# Fitting a nanobody to an archaeal ASCH domain

The nanobody covers a short helix, the loop after it and the edge of the neighboring strands on an ASCH domain-containing protein from Thermoprotei. All structures and binding effects here are computed, and none is measured.

Target sequence: MAIYILSIKPYFAKQIYRGVKKYELRRKVGEIKPYSILIIYESKPVKAITGIVEVGEVKVLSSKTVEALILSGKLEGCKAEDIEYVKGERDVLILEIMKKKCLKKPITR

Starting nanobody: QVQLQESGGGLVQPGGSLRLSCAASGDTSSIRHVGWYRQAPGHQRELVAVKLSDGNTGYTESVKGRFTISRDNARKMVYLQMNSLKPEDTAVYYCNADLGYSRSIFAPGYDYWGQGTQVTVSS

Co-folded model of the target and the binder:
Amino acid sequence: MAIYILSIKPYFAKQIYRGVKKYELRRKVGEIKPYSILIIYESKPVKAITGIVEVGEVKVLSSKTVEALILSGKLEGCKAEDIEYVKGERDVLILEIMKKKCLKKPITR
Amino acid sequence: QVQLQESGGGLVQPGGSLRLSCAASGDTSSIRHVGWYRQAPGHQRELVAVKLSDGNTGYTESVKGRFTISRDNARKMVYLQMNSLKPEDTAVYYCNADLGYSRSIFAPGYDYWGQGTQVTVSS
Repeated sequence: MAIYILSIKPYFAKQIYRGVKKYELRRKVGEIKPYSILIIYESKPVKAITGIVEVGEVKVLSSKTVEALILSGKLEGCKAEDIEYVKGERDVLILEIMKKKCLKKPITR
Repeated sequence: QVQLQESGGGLVQPGGSLRLSCAASGDTSSIRHVGWYRQAPGHQRELVAVKLSDGNTGYTESVKGRFTISRDNARKMVYLQMNSLKPEDTAVYYCNADLGYSRSIFAPGYDYWGQGTQVTVSS
């Protein structure tokens, strides 16, 4: 079982915790294994660990294909902001969100 | 292998309409989705419209409600109906087909592109 700490903008983290976002997109700068645990660090202004996510399947697709999937509704909860984040990337990680848990008290510092 | 040939571009006044056509030939049974992209001078090629084999469609925000992608499987044609055209729609328009190594839309694939057709909306 692998555990990763990911920095995510508060807006996107909120979409995950509300259950709206079924997929998280990452620029491929390393490997995230399927069925791993993500510790979510929200960037400014929150600057805290706010929750955890259990990852399901992990896929790698081009940003072109990801954009087509977002616009056609196949990546539930992903929108224009997600497209902009991955724009131009040759390889994009698509992380299936299986479970999420928002901490009652964020862990600062 | 798939070949794509666009037609129907031209000069049109603002508020006008054009219908772009894309003729597909070759082994079209492996196409997972088709799309229209455009590129204006000095800009990157951008997705305009996409249609998946399951019938779902998607449009970039700036063309929603004005453009419609459609497909005629019997004629192996893909269309882009462009209404209420604006000067910012001026670009070379490219037809695209995505072919997968498997039927899964989440599997890697490869693209075929047409040669492009110029659309110019005079201001």

Numbering runs sequentially along each chain, without antibody conventions. The nanobody's framework residues Y37 and W113 lie against target K64, with hydrogen bonds from Y37 and CDR3's N96. Framework L47 rests on target E67, A68 and L71, while CDR2 and CDR3 reach toward target K74.

Each candidate adds substitutions to the working design, the best nanobody so far, and is compared with it. Substitutions carry forward only where stated.

## 1. What does D54Q/D98N/A107I do?

D54 in CDR2 forms a salt bridge with target K74. In CDR3, D98 grazes target T65 and A107 grazes target L61. The candidate is predicted to diminish binding sharply, and no reliable pose emerges. Glutamine cannot supply the bridge's negative charge, which may be part of the cause.

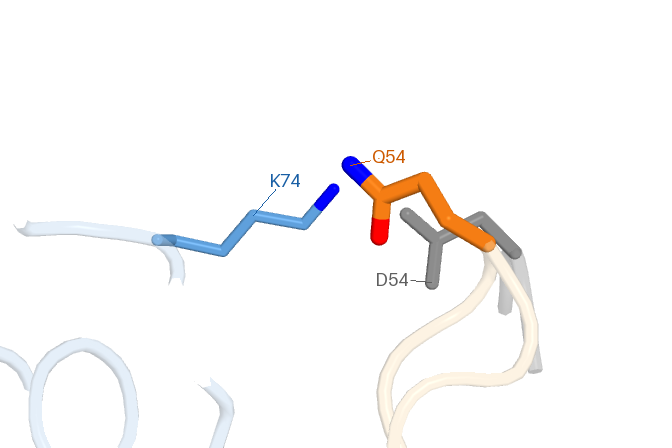
D54Q near target K74, overlaid on the earlier pose, with the old side chain gray, the new one orange and the target blue. Dashes in these pictures mark polar contacts in a single prediction; only those that persist from model to model count as bonds in the text.

## 2. How does V50W/N56F fare?

Both positions are in CDR2: V50 sits against target A68, and N56 brushes target S72 and K74. Predicted binding falls steeply, leaving the placement uncertain. Valine lies close against the helix, so a large ring there could hold the proteins apart.

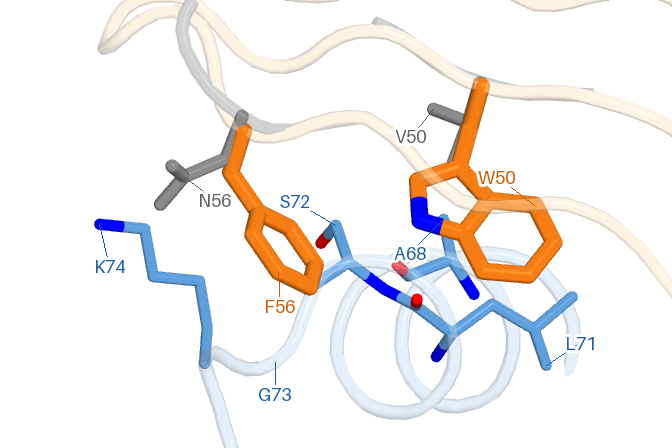
V50W and N56F overlaid on the earlier pose, near target A68, S72 and K74.

## 3. What follows from D54A/N56T/P108I?

D54 pairs with target K74, N56 skims target S72 and K74, and CDR3's P108 just reaches target L61. Together the substitutions are predicted to diminish binding greatly, with no dependable complex. The salt bridge is again removed, and losing proline may also loosen CDR3.

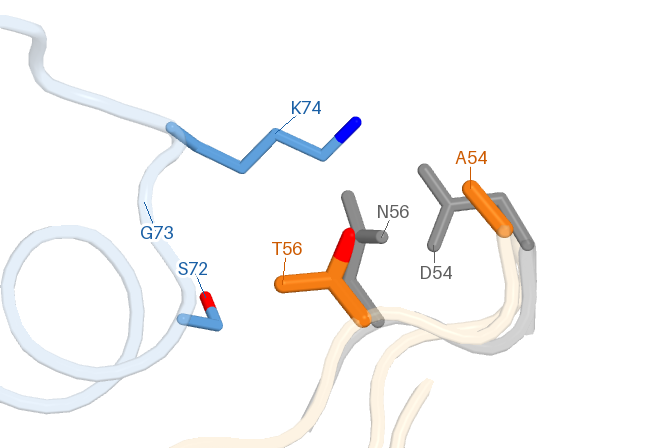
D54A and N56T overlaid on the earlier pose, beside target S72 and K74.

## 4. What is the effect of F106D/A107M?

F106 in CDR3 lies on target L69 and L75, and A107 lightly touches target L61. A large drop in binding is predicted, and the model cannot settle on a pose. Aspartate is probably a poor match for two leucines, which offer nothing to offset its charge.

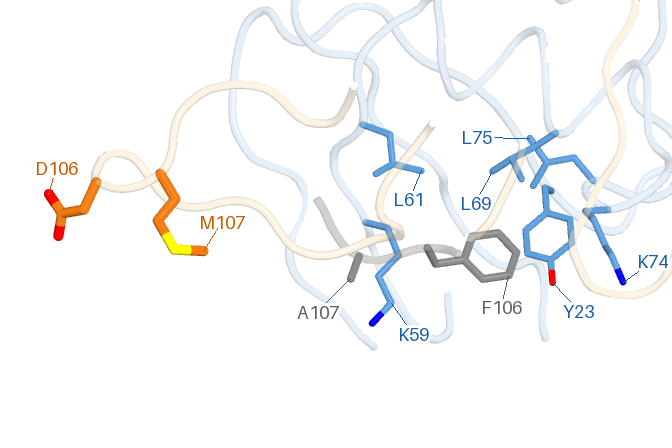
F106D and A107M overlaid on the earlier pose, among target L61, L69 and L75.

## 5. What about F106N/P108I?

This pair replaces the ring on target L69 and L75 and the proline grazing target L61. It is predicted to diminish binding severely, with no trustworthy placement. Asparagine is neutral but still polar, so the trouble may lie in losing a hydrophobic side chain, though the proline change confounds that reading.

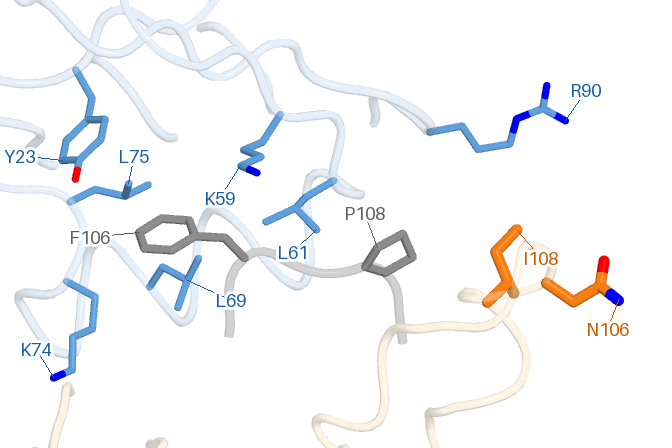
F106N and P108I overlaid on the earlier pose, near target L61, L69 and L75.

## 6. Where does G58Y/F106D lead?

G58 in CDR2 sits at the margin of target L71 and S72, while F106 covers target L69 and L75. Computed binding is much weaker, and the pose is unresolved. Aspartate again faces leucines, and tyrosine may not fit where glycine has no side chain.

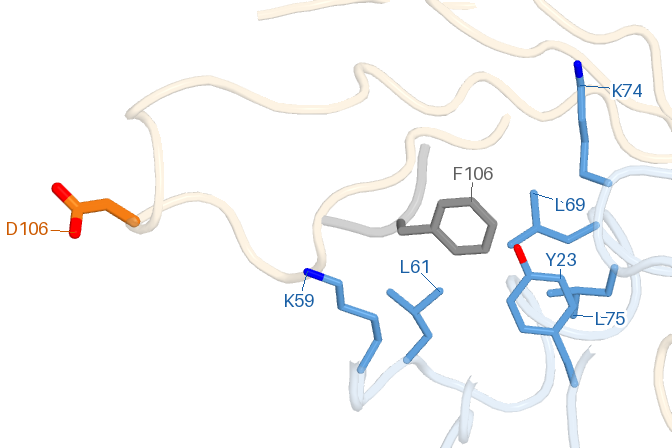
F106D overlaid on the earlier pose, facing target L69 and L75.

## 7. What comes of Y59F/I105T?

The nanobody's Y59, in CDR2, glances off target L71, and CDR3's I105 rests on target L69 and K74. The pair is predicted to diminish binding heavily, without a credible pose. Threonine is smaller and more polar than isoleucine, so it plausibly covers the leucine and the lysine's carbon chain less well.

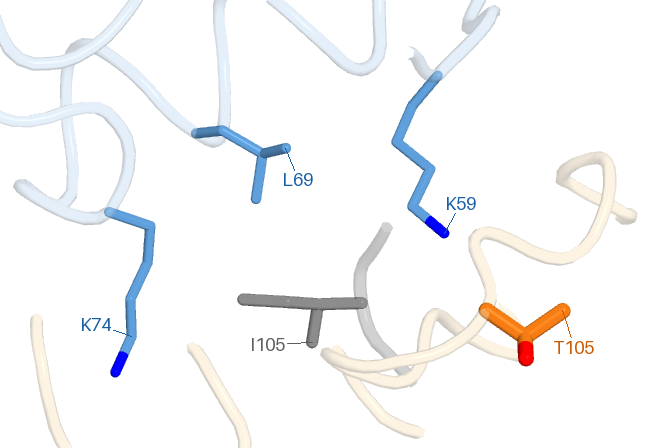
I105T overlaid on the earlier pose, near target L69 and K74.

## 8. How does T57V/G58R/F106L compare?

CDR2's T57 and G58 both skim target L71 and S72, and F106 contacts target L69 and L75. The prediction is a major loss of binding, with no clear docking position. Arginine in place of glycine could crowd the helix end, but the three effects cannot be separated.

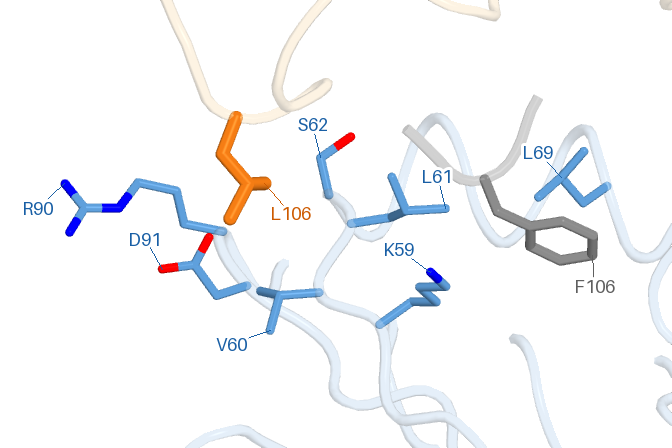
F106L overlaid on the earlier pose, near target K59, L61 and L69.

## 9. What happens with L52I/Y59R/D98G?

L52 in CDR2 nestles against target S72 and K74. Y59 and D98 only brush target L71 and T65, respectively. These changes are predicted to diminish binding drastically, and the arrangement becomes uncertain. Isoleucine's earlier branch might fit less well, but the contacts single out no cause.

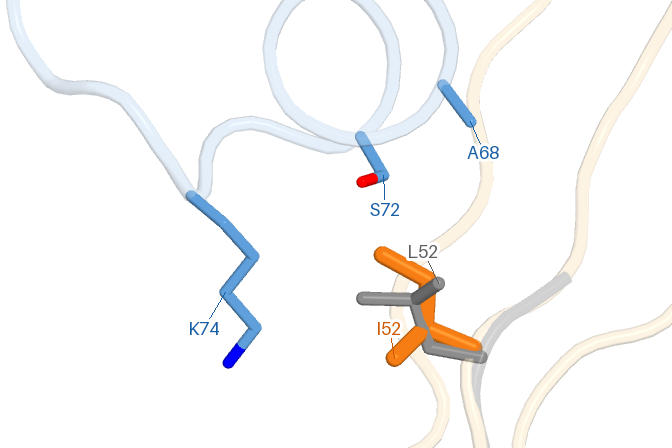
L52I overlaid on the earlier pose, beside target A68, S72 and K74.

## 10. What does V50F/N56Y/D111Y change?

V50 touches target A68, N56 grazes target S72 and K74, and CDR3's D111 lies against target K64 in a salt bridge. Modelled binding drops a long way, with no firm pose. Crowding at A68 and the missing charge opposite K64 are both plausible reasons.

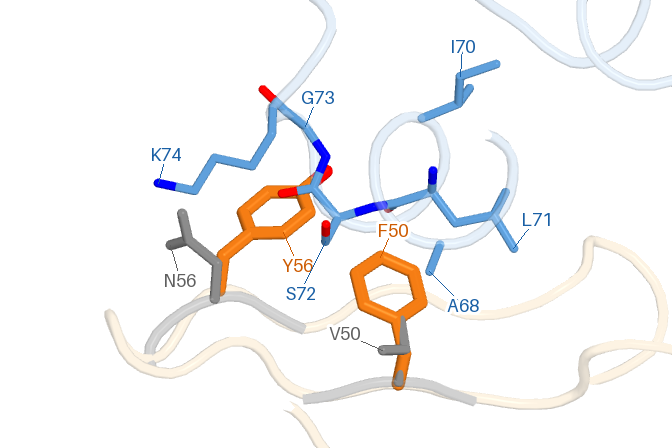
V50F and N56Y overlaid on the earlier pose, along target A68, S72 and K74.

## 11. How does L52F/N56S/G58N turn out?

L52 presses on target S72 and K74, N56 skims the same pair, and G58 skims target L71 and S72. The trio is predicted to diminish binding substantially, and no convincing complex forms. Added bulk at 52 and 58 may keep CDR2 from seating on the helix end.

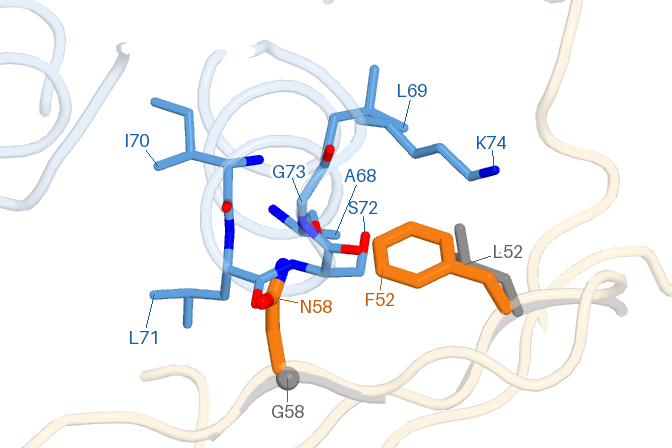
L52F and G58N overlaid on the earlier pose, around target L71, S72 and K74.

## 12. What results from Y59L/I105V?

Y59 has slight contact with target L71, and I105 leans on target L69 and K74. The candidate is predicted to diminish binding, and the pose shifts.

The new leucine still grazes L71, but V105 has no steady partner. F106 leaves target L69 and L75, and D111 no longer lies against target K64. Instead, D98 forms a salt bridge with target K64 and a hydrogen bond to T65, while the nanobody's R103 bonds backbone to backbone with target V60. These polar gains apparently fail to repay the lost packing.

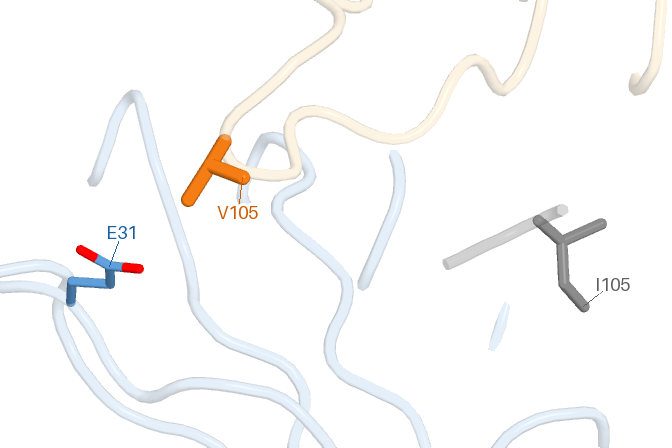
I105V with target E31, showing the old nanobody laid onto the new pose.

## 13. What is the effect of T57I/S104D?

T57 skims target L71 and S72, and S104 in CDR3 has no steady target contact. This pair is predicted to boost binding, and both substitutions enter the working design.

I57 keeps the same light contacts, while D104 forms a salt bridge with target K59 on a strand. That added anchor is the likelier explanation, although neither substitution is tested alone.

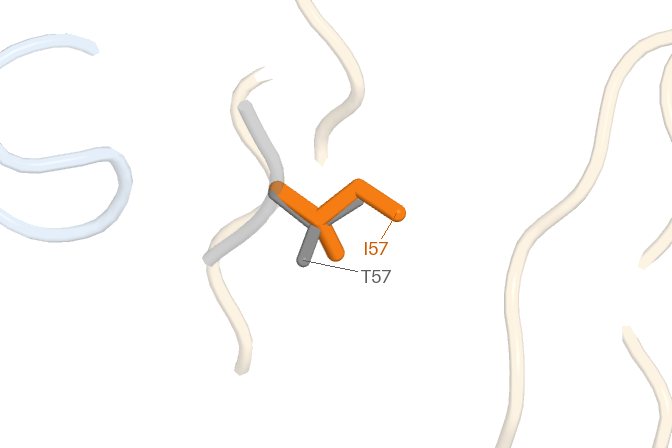
T57I, with no target residue close enough to be drawn.

## 14. How does D54N/I105L fare?

D54 supplies the salt bridge to target K74, and I105 touches target L69 and K74. Binding is predicted to fall sharply, with no reliable placement. Both changes look mild, yet asparagine lacks the charge and leucine branches differently, so K74 may lose two partners at once.

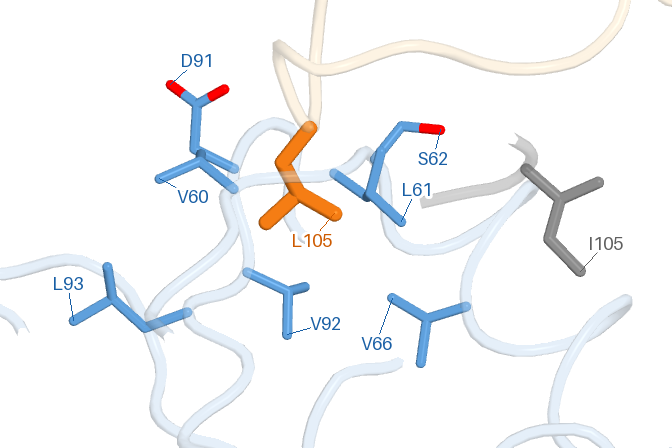
I105L overlaid on the earlier pose, near target V60, L61 and V66.

## 15. What about G58D/Y59H/A107S?

All three contacts are faint: G58 with target L71 and S72, Y59 with L71, and A107 with target L61. The set is predicted to diminish binding greatly, leaving the pose in doubt. Such light contacts explain little, though a side chain at 58 could strain CDR2.

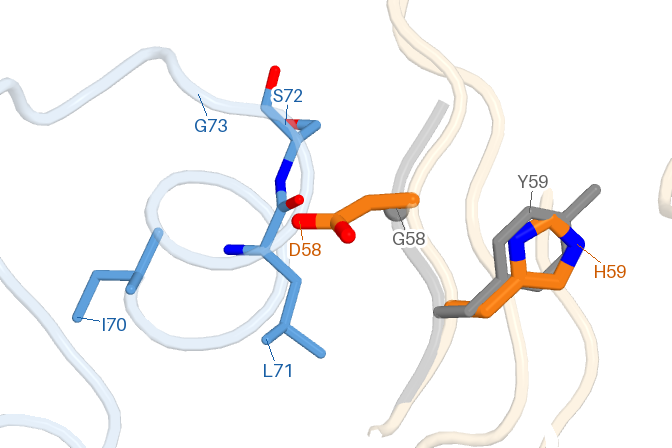
G58D and Y59H overlaid on the earlier pose, near target L71 and S72.

## 16. What follows from P108D/D111H?

P108 now brushes target V60 and L61, and D111 pairs with target K64. A steep loss of binding is computed, and no stable pose is identified. Histidine cannot replace aspartate's negative charge, and removing proline may alter the loop's shape.

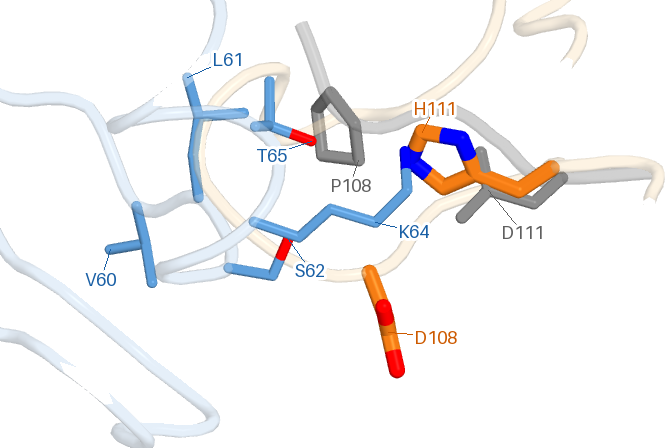
P108D and D111H overlaid on the earlier pose, near target V60, L61 and K64.

## 17. Where does H33N/D98N lead?

H33 in CDR1 grazes target K64 and A68, and D98 grazes target T65. The pair is predicted to diminish binding severely, with no dependable orientation. These marginal contacts do not account for so large an effect.

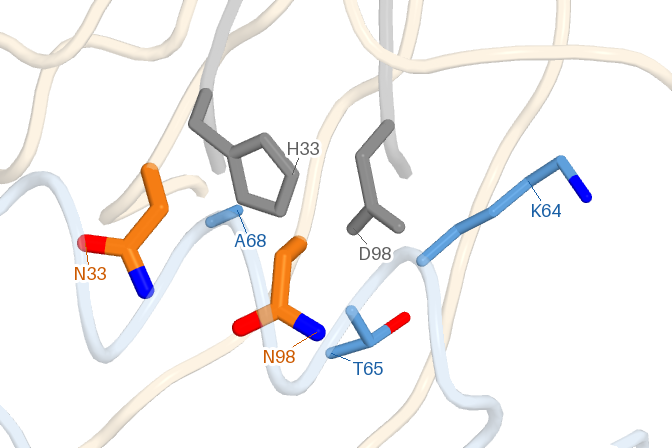
H33N and D98N near target K64, T65 and A68.

## 18. What does L52M/F106Y do?

L52 rests on target S72 and K74, while F106 now touches target K59 as well as L69 and L75. Predicted binding is essentially unchanged, so the working design stays as it is.

M52 keeps its predecessor's contacts and adds target A68 and L69. Y106 retains L69, gives up K59 and L75, and lies against target K74, hydrogen bonding to its backbone. Gains and losses seem to cancel.

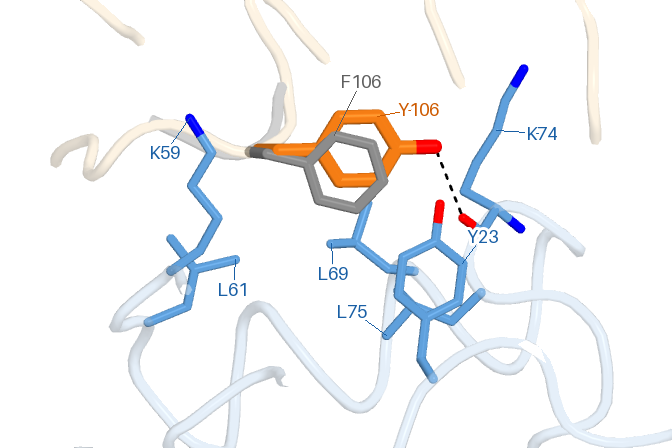
F106Y among target K59, L69, K74 and L75.

## 19. How does D98Y/R103G/F106L compare?

All three lie in CDR3. D98 grazes target T65, R103 has no steady partner, and F106 contacts target K59, L69 and L75. The combination is predicted to boost binding and becomes the working design.

Y98 settles against T65, G103 makes no lasting contact, and L106 lies on target Y23 and K59. N96 loses its hydrogen bond to target K64, and I105 leaves L69. The tyrosine's broader surface may help, as may removing a positive charge near a lysine-rich face. F106L also appears in candidate 8, with the opposite outcome, so its worth cannot be judged apart from its companions.

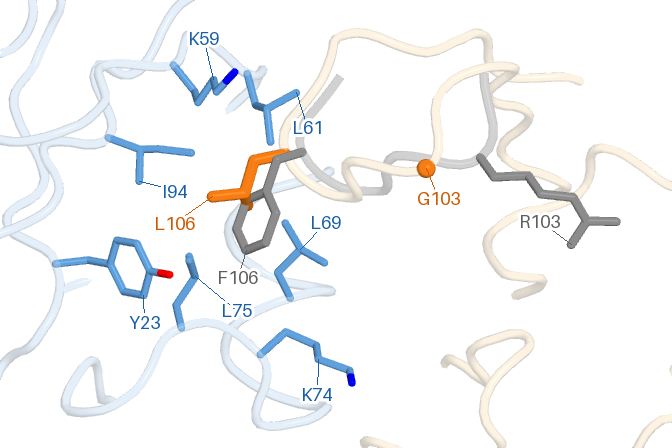
F106L and R103G near target Y23, K59, L69 and L75.

## What does this target want from a binder?

The best design is candidate 19, which carries T57I/D98Y/R103G/S104D/F106L. Its interface is confidently modelled, and it is predicted to bind far better than the starting nanobody.

Final nanobody: QVQLQESGGGLVQPGGSLRLSCAASGDTSSIRHVGWYRQAPGHQRELVAVKLSDGNIGYTESVKGRFTISRDNARKMVYLQMNSLKPEDTAVYYCNAYLGYSGDILAPGYDYWGQGTQVTVSS

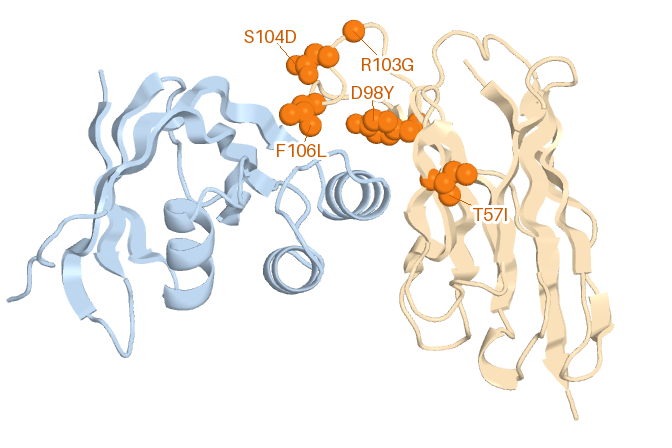
The final complex, with the target pale blue, the nanobody pale orange and the substituted side chains as orange spheres.

The predictions favor an acidic partner for each of three target lysines: D54 for K74, D104 for K59 and D111 for K64. Framework Y37 and W113 further enclose K64.

Along the target helix, they favor compact hydrophobic side chains: L47 on E67, A68 and L71, V50 on A68, and L52 on S72 and the adjoining K74. Nanobody N56 adds a hydrogen bond to the backbone of S72. In CDR3, the favored design puts an aromatic ring at 98 against target T65, isoleucine at 105 against K74, and leucine at 106 against Y23 and K59. Methionine at 52 and tyrosine at 106 are tolerated together.

The predictions argue against removing the charge at nanobody 54 or 111, placing rings at 50, putting small polar residues at 106, or replacing G58, Y59, I105 or P108. Every substitution is tested in combination, so these cautions describe patterns rather than isolated effects.